Q: What does it take to grip a surface that mixes greasy side chains, exposed backbone and opposite charges?

A: In general, a binder must cover the nonpolar patches while finding partners for the polar groups it buries. Here a nanobody faces such a site on an outer membrane beta-barrel domain-containing protein from Gallaecimonas. All structures and binding outcomes here are computed predictions, not assay results.

Q: These are the sequences, each numbered sequentially rather than by an antibody scheme.

Target: MKKRLLGLAIGLSCLPTLSFADMHFSVGTGYPFFVVPELSYGTADDQNRWYLNGKFGVTGGASLGFEHALDGEKHHAIGVVGGALGIRNGHTFCKEGQNAGEAFVCIFATGFDWEVVNGVGLTYSYNFKGLNNRGFRIRFEGGFGEGSRSHKSKGSGSVILSYQF

Starting nanobody: QVQLQESGGGLVQSGGSLRLSCAASRNIVKLYTMGWYRQAPGNQRELVASINSFGIIYYVDSVKGRFTISRDIAENTVYLQMNSLNPEDTAVYYCKGLRLGFGSDPEYWGKGTQVTVSS

Co-folded model of the target and the binder:
């Protein structure tokens, strides 16, 4: 009984103390999400970054991620992300094997059955001025999840160019 | 809420014609993608024809030249004119409405109308 409670207390005590000086706001754009407002927290050792964002394109969602710097100048980071990974076509009323022109007209005339893929994935980012500093970032996200309309397992990803204030 | 009501189905001999109508409960035909789908017994529902809010139309190959989709925005109604019918066209025909937007917009289906083509 006490050992299980101690494990929970240790886990909670490992959370960093939040400060507004360690918080950042970013705005991004990319594919398939066109607007990505993001709130992030940099850890005191400047090695790690937590982020929470909205991702908005033809459809959208939200995601929570964690990144860890790979180099001393903190340009390169890898991490994990949960939530909205990308946007895929959710329904397949259009025939496979049609030429590209006919397939496009079919999809366009039937109303683009877009869905967001929600799941877990990996990230890589390049941070031009460092992970937790003002500046530009390009982030690649990719993973596997479930389509929001089809409920089928799918892989998906995104590329996001952002500016961190 | 959007409700769709199909009408105009029935029994017709091969080579005959029918006109299906899909009346919407709200004024949506201008702004929604509207379409006709059909399902024969034991088969999956398949696309027949669709018209988007820009007026772009698609027909599957099996109905091109025989079927015509149209809409009457003032009457909030979508039509499917079916000519040169053959027994392979026998199915329940469904009307569909879909609005594109951010997030997961609902799609709306009618209850369906039976079309039976006798040989």

The starting nanobody has no reliable pose, so its contacts are unknown. What do F54I in CDR2 and F102Y and G103A in CDR3 do?

A: Predicted binding is about the same, still without a dependable pose. The starting design remains the parent, the best so far, on which each variant is built.

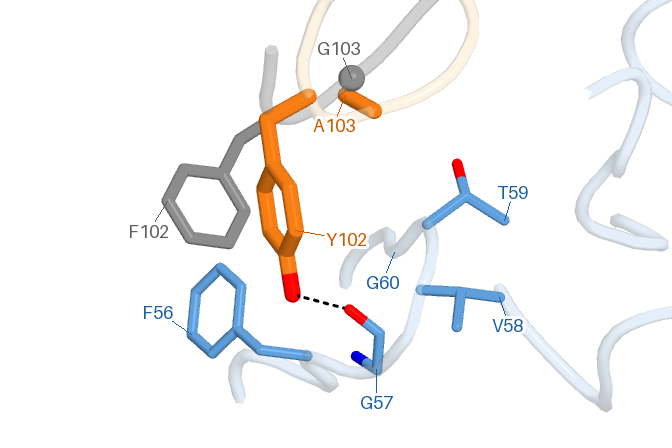
F102Y and G103A with target residues F56 to G60; in close-ups, old side chains are gray, new ones orange and the target blue. Only one of the repeated predictions is pictured each time, with dashes for its possible hydrogen bonds; the text follows the consensus of the predictions, so the two can differ.

Q: What about I51R in CDR2, with F102W and P106Y in CDR3?

A: Predicted binding is stronger, and this becomes the parent. W102 rests on target F56, R51 grazes target A109, and Y106 makes no lasting contact. The larger ring may suit an aromatic partner, though no change is isolated.

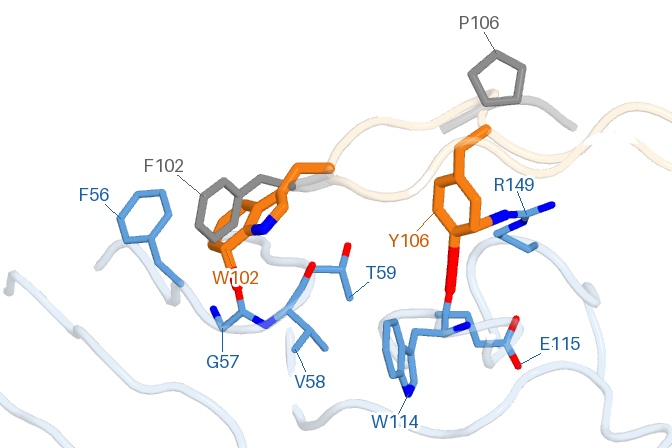
F102W and P106Y with target F56, T59, W114 and R149.

Q: In CDR2, F54 lies on target F108, while Y58 covers target V105 and C106 and hydrogen-bonds to Q98. How do F54L, Y58V and the reversion R51I fare?

A: They are strongly disfavored by the calculation, and no reliable pose remains. Removing two rings together may leave too little against the target's helix.

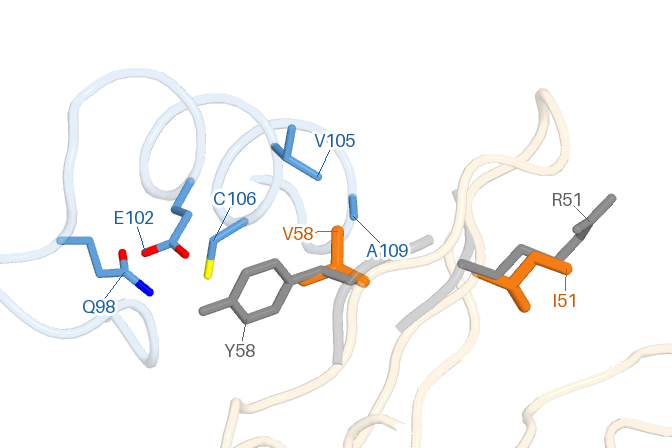
Y58V and R51I with target Q98, V105, C106 and A109.

Q: L31D, S53P and G103V alter one residue in each CDR, none in steady contact. What happens?

A: Predicted binding is much stronger, giving a new parent. The new residues make no steady contacts either, but T33 gains target G111, L100 gains target F112, and L98 moves from target G111 to D113. Proline and valine restrict the backbone and may help shape the loops, an inference the contacts cannot confirm.

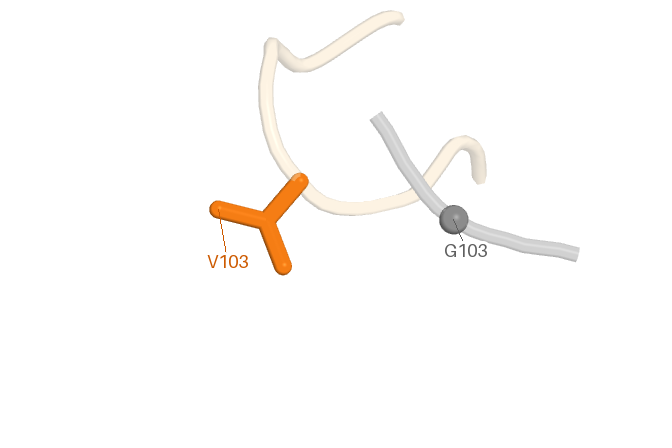
G103V, with no target residue near enough to draw.

Q: I56 touches target F108 and A109; in CDR3, L98 touches target D113, and L100 target V58, T59 and F112. What of I56L, L98M and L100F?

A: The set is predicted to be very damaging. L56 adds target V105 and M98 moves to target G111 and R149, but F100 keeps only F112. Binder K96 loses its salt bridge to target D113, and W102 its hydrogen bond to target G57. Shape seems to matter beyond greasiness.

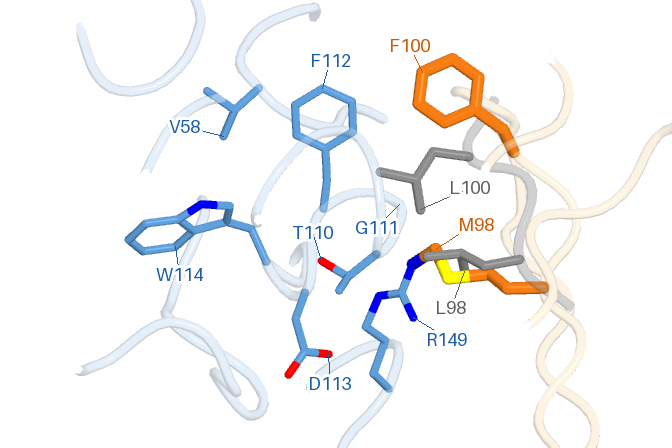
L100F and L98M with target V58, F112, D113 and R149.

Q: CDR3's E107 pairs with target R149 but sits near D113, and I57 brushes target V105 and A109. What follows from I56T, I57Y and E107R?

A: Predicted binding is far weaker, with no trustworthy pose. Arginine might repel target R149, and threonine offers F108 less nonpolar surface.

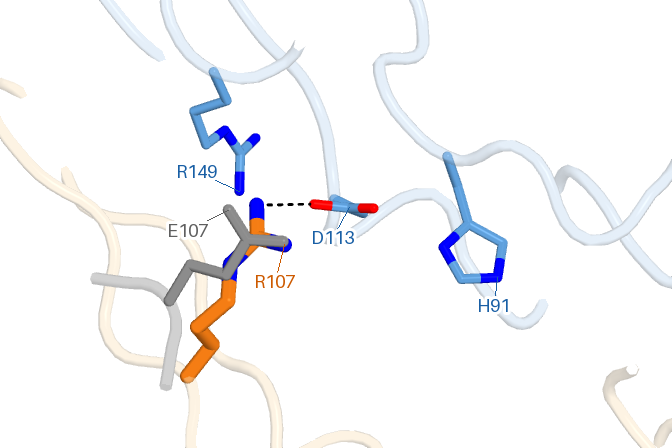
E107R with target H91, D113 and R149.

Q: CDR2's S50 hydrogen-bonds to the backbone of target A109 and touches T110. How do S50R, Y58F and L98G do?

A: The calculation strongly disfavors them and settles on no pose. Arginine may crowd the helix, while glycine removes the side chain that met target D113.

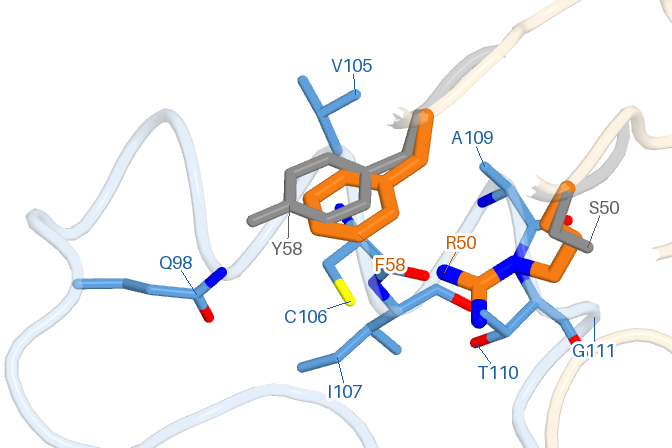
Y58F and S50R with target Q98, C106, A109 and T110.

Q: And S50G, R51Y and L100Y, replacing the contacts at target A109 and around F112?

A: Predicted binding is weaker. The pose shifts: G50 and Y51 graze target F93, while Y100 packs on target V58, T59 and W114 and hydrogen-bonds to the backbone of G111, D113 and W114. Those gains apparently fail to offset lost packing on target T110.

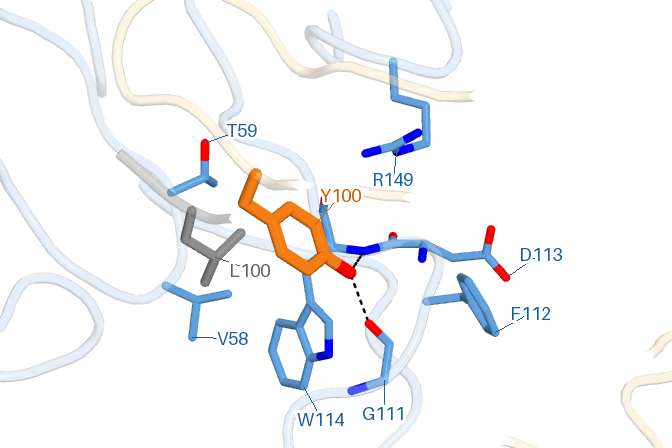
L100Y with target V58, T59 and G111 to W114.

Q: CDR1's T33 rests on target T110 and G111. What about T33S, S50G and Y58I?

A: They are predicted to be tolerated, with no gain, so the parent stays. In a shifted pose, S33 and more faintly G50 meet target F112, while I58 covers target F93 and T110. New packing may compensate for the lost hydrogen bonds.

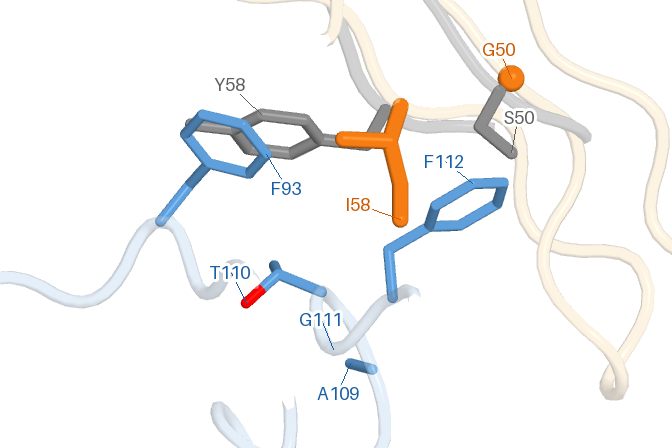
Y58I and S50G with target F93, T110 and F112.

Q: CDR2's N52 packs on target F108 and A109 and hydrogen-bonds to F108's backbone. What do T33L, N52V and L98K bring?

A: Much weaker predicted binding, and no dependable pose. Valine's side chain cannot make that bond, and lysine may meet repulsion from target R149 despite the nearby D113.

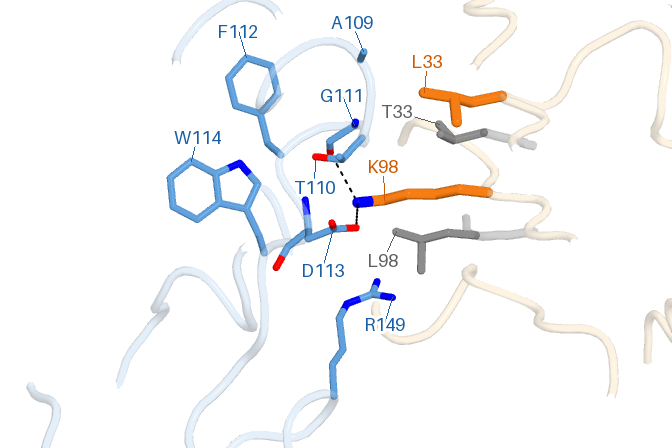
L98K and T33L with target T110, G111, D113 and R149.

Q: W102 touches target F56 and T59 and bonds to G57's backbone. How do L98A, W102F and E107D, all smaller, compare?

A: Predicted binding is far weaker. A98 and F102 hold no steady contact, and D107 only just reaches target R149. These positions probably need reach, and phenylalanine also lacks tryptophan's hydrogen-bond donor.

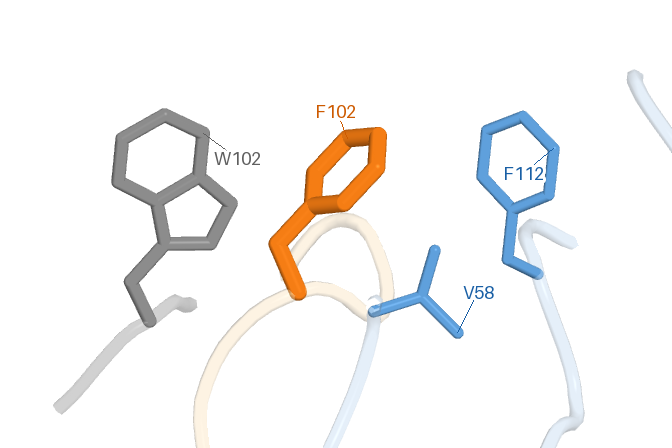
W102F with target V58 and F112.

Q: The backbone of CDR3's G101 hydrogen-bonds to target T59 and G60. What about S50I, I56V and G101P?

A: These are predicted to be severely damaging, leaving no credible pose. Proline has no backbone NH to donate, and isoleucine lacks serine's hydroxyl, so either could contribute.

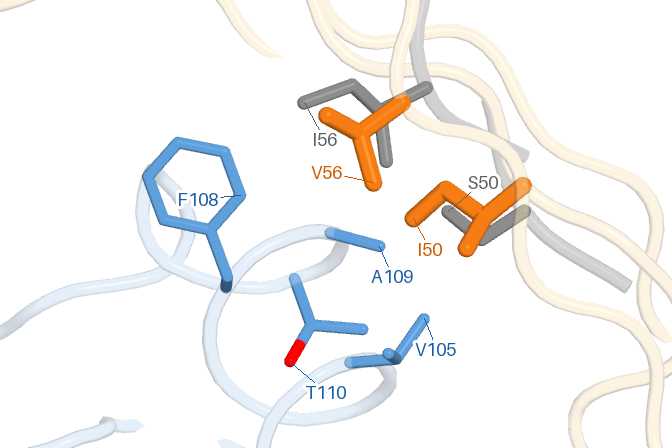
I56V and S50I with target V105, F108, A109 and T110.

Q: What if T33S, I56S and I57V trim the side chains facing the target's helix?

A: The variant is heavily disfavored by the calculation, with no reliable pose. T33S was tolerated in other company, so suspicion falls more on the CDR2 changes, especially polar S56 replacing a contact with target F108.

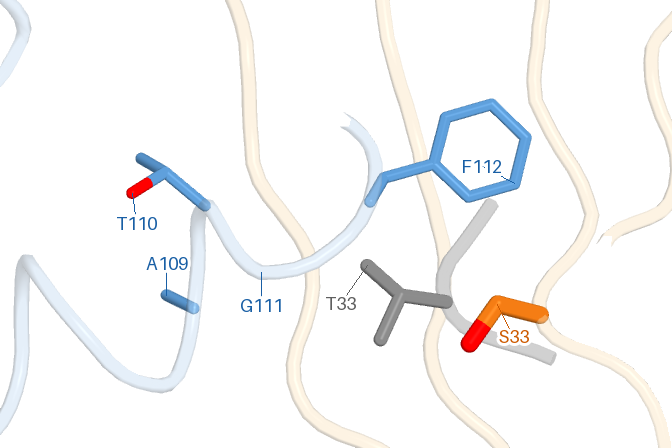
T33S with target A109 to F112.

Q: And L98S, G101F and W102F, where CDR3 meets target D113, G60 and F56?

A: Predicted binding is again much weaker, and the pose is uncertain. A ring at 101 may block the close backbone approach that glycine allows.

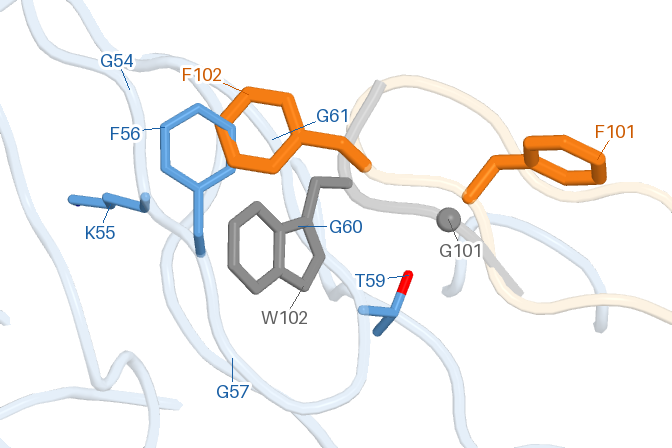
W102F and G101F with target F56, G57, T59 and G60.

Q: How do T33N, R51D and N52F fare, at positions touching target F108 to G111?

A: The calculation strongly disfavors them, and no firm pose emerges. Like valine, phenylalanine at 52 cannot supply the side-chain hydrogen bond, though the other changes may share the blame.

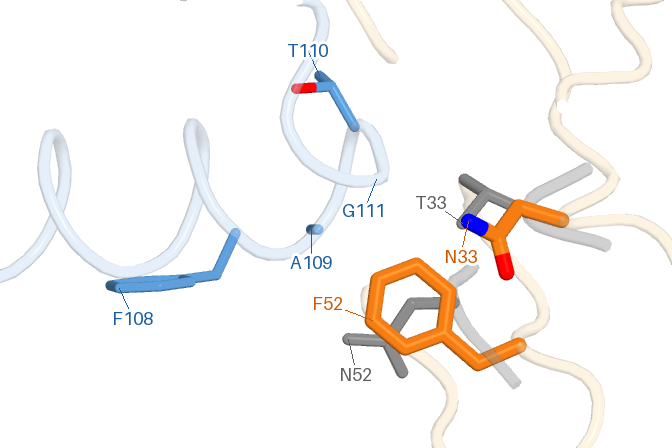
N52F and T33N with target F108 to G111.

Q: CDR1's Y32 has no steady contact, R51 skims target A109, and Y58 meets target Q98, V105 and C106. What about Y32F, R51I and Y58V?

A: Predicted binding is much stronger, and this becomes the parent. F32 makes no steady contact, I51 skims target A109, and V58 packs on target C106 and A109. Binder F54 regains target F108. Binder D61 no longer sits near target E102's like charge, though K64's salt bridge to E102 also goes.

R51I and Y58V fared badly alongside F54L, which suggests that F54's ring matters, although the parents differ too.

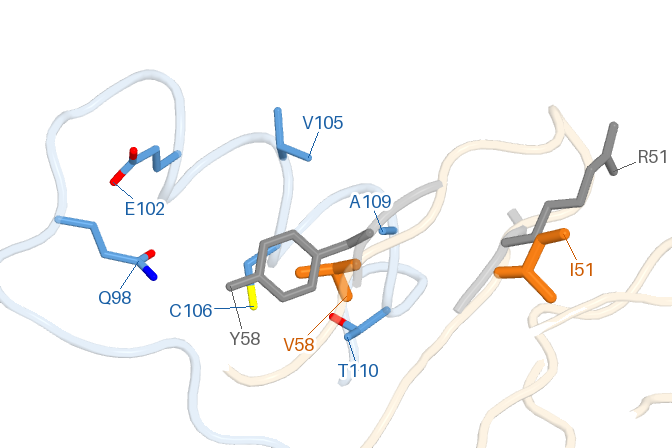
Y58V and R51I with target Q98, E102, C106 and A109.

Q: Which design is best overall?

A: That one, with far stronger predicted binding than the start. It carries L31D, Y32F, S53P, Y58V, F102W, G103V and P106Y.

Final nanobody: QVQLQESGGGLVQSGGSLRLSCAASRNIVKDFTMGWYRQAPGNQRELVASINPFGIIVYVDSVKGRFTISRDIAENTVYLQMNSLNPEDTAVYYCKGLRLGWVSDYEYWGKGTQVTVSS

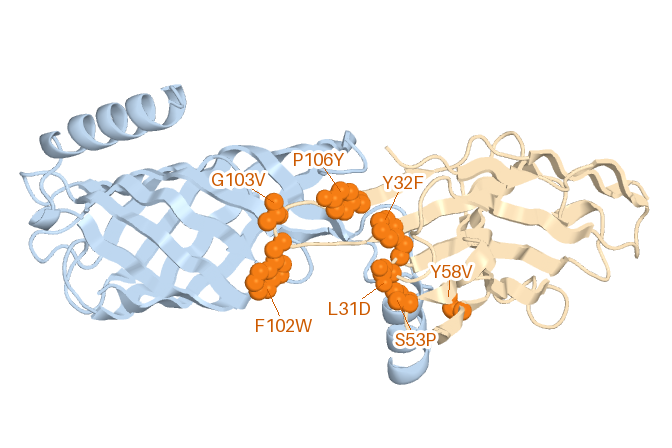
The final complex, with the target pale blue, the binder pale orange and side chains that differ from the start as orange spheres.

Q: What does this target want from a binder?

A: Along the target's helix, the predictions favor nonpolar F54 and I56 against F108, and compact V58 against C106 and A109. Small polar S50 and N52 bond to its backbone, with T33 on target T110 and G111.

In CDR3, they favor leucines at 98 and 100 against target D113 and F112, glycine at 101 for backbone pairing, and tryptophan at 102 against target F56. Binder K96 pairs with target D113, and D105 and E107 with target R149. Framework Y37, L47 and W109 add contacts around target H91 and T92.

Because changes come in groups, individual preferences remain inferences. The predictions argue against bulk at 50, polar residues at 56, losing the amide at 52, replacing L98 or G101, shrinking W102, and shortening or reversing the charge of E107.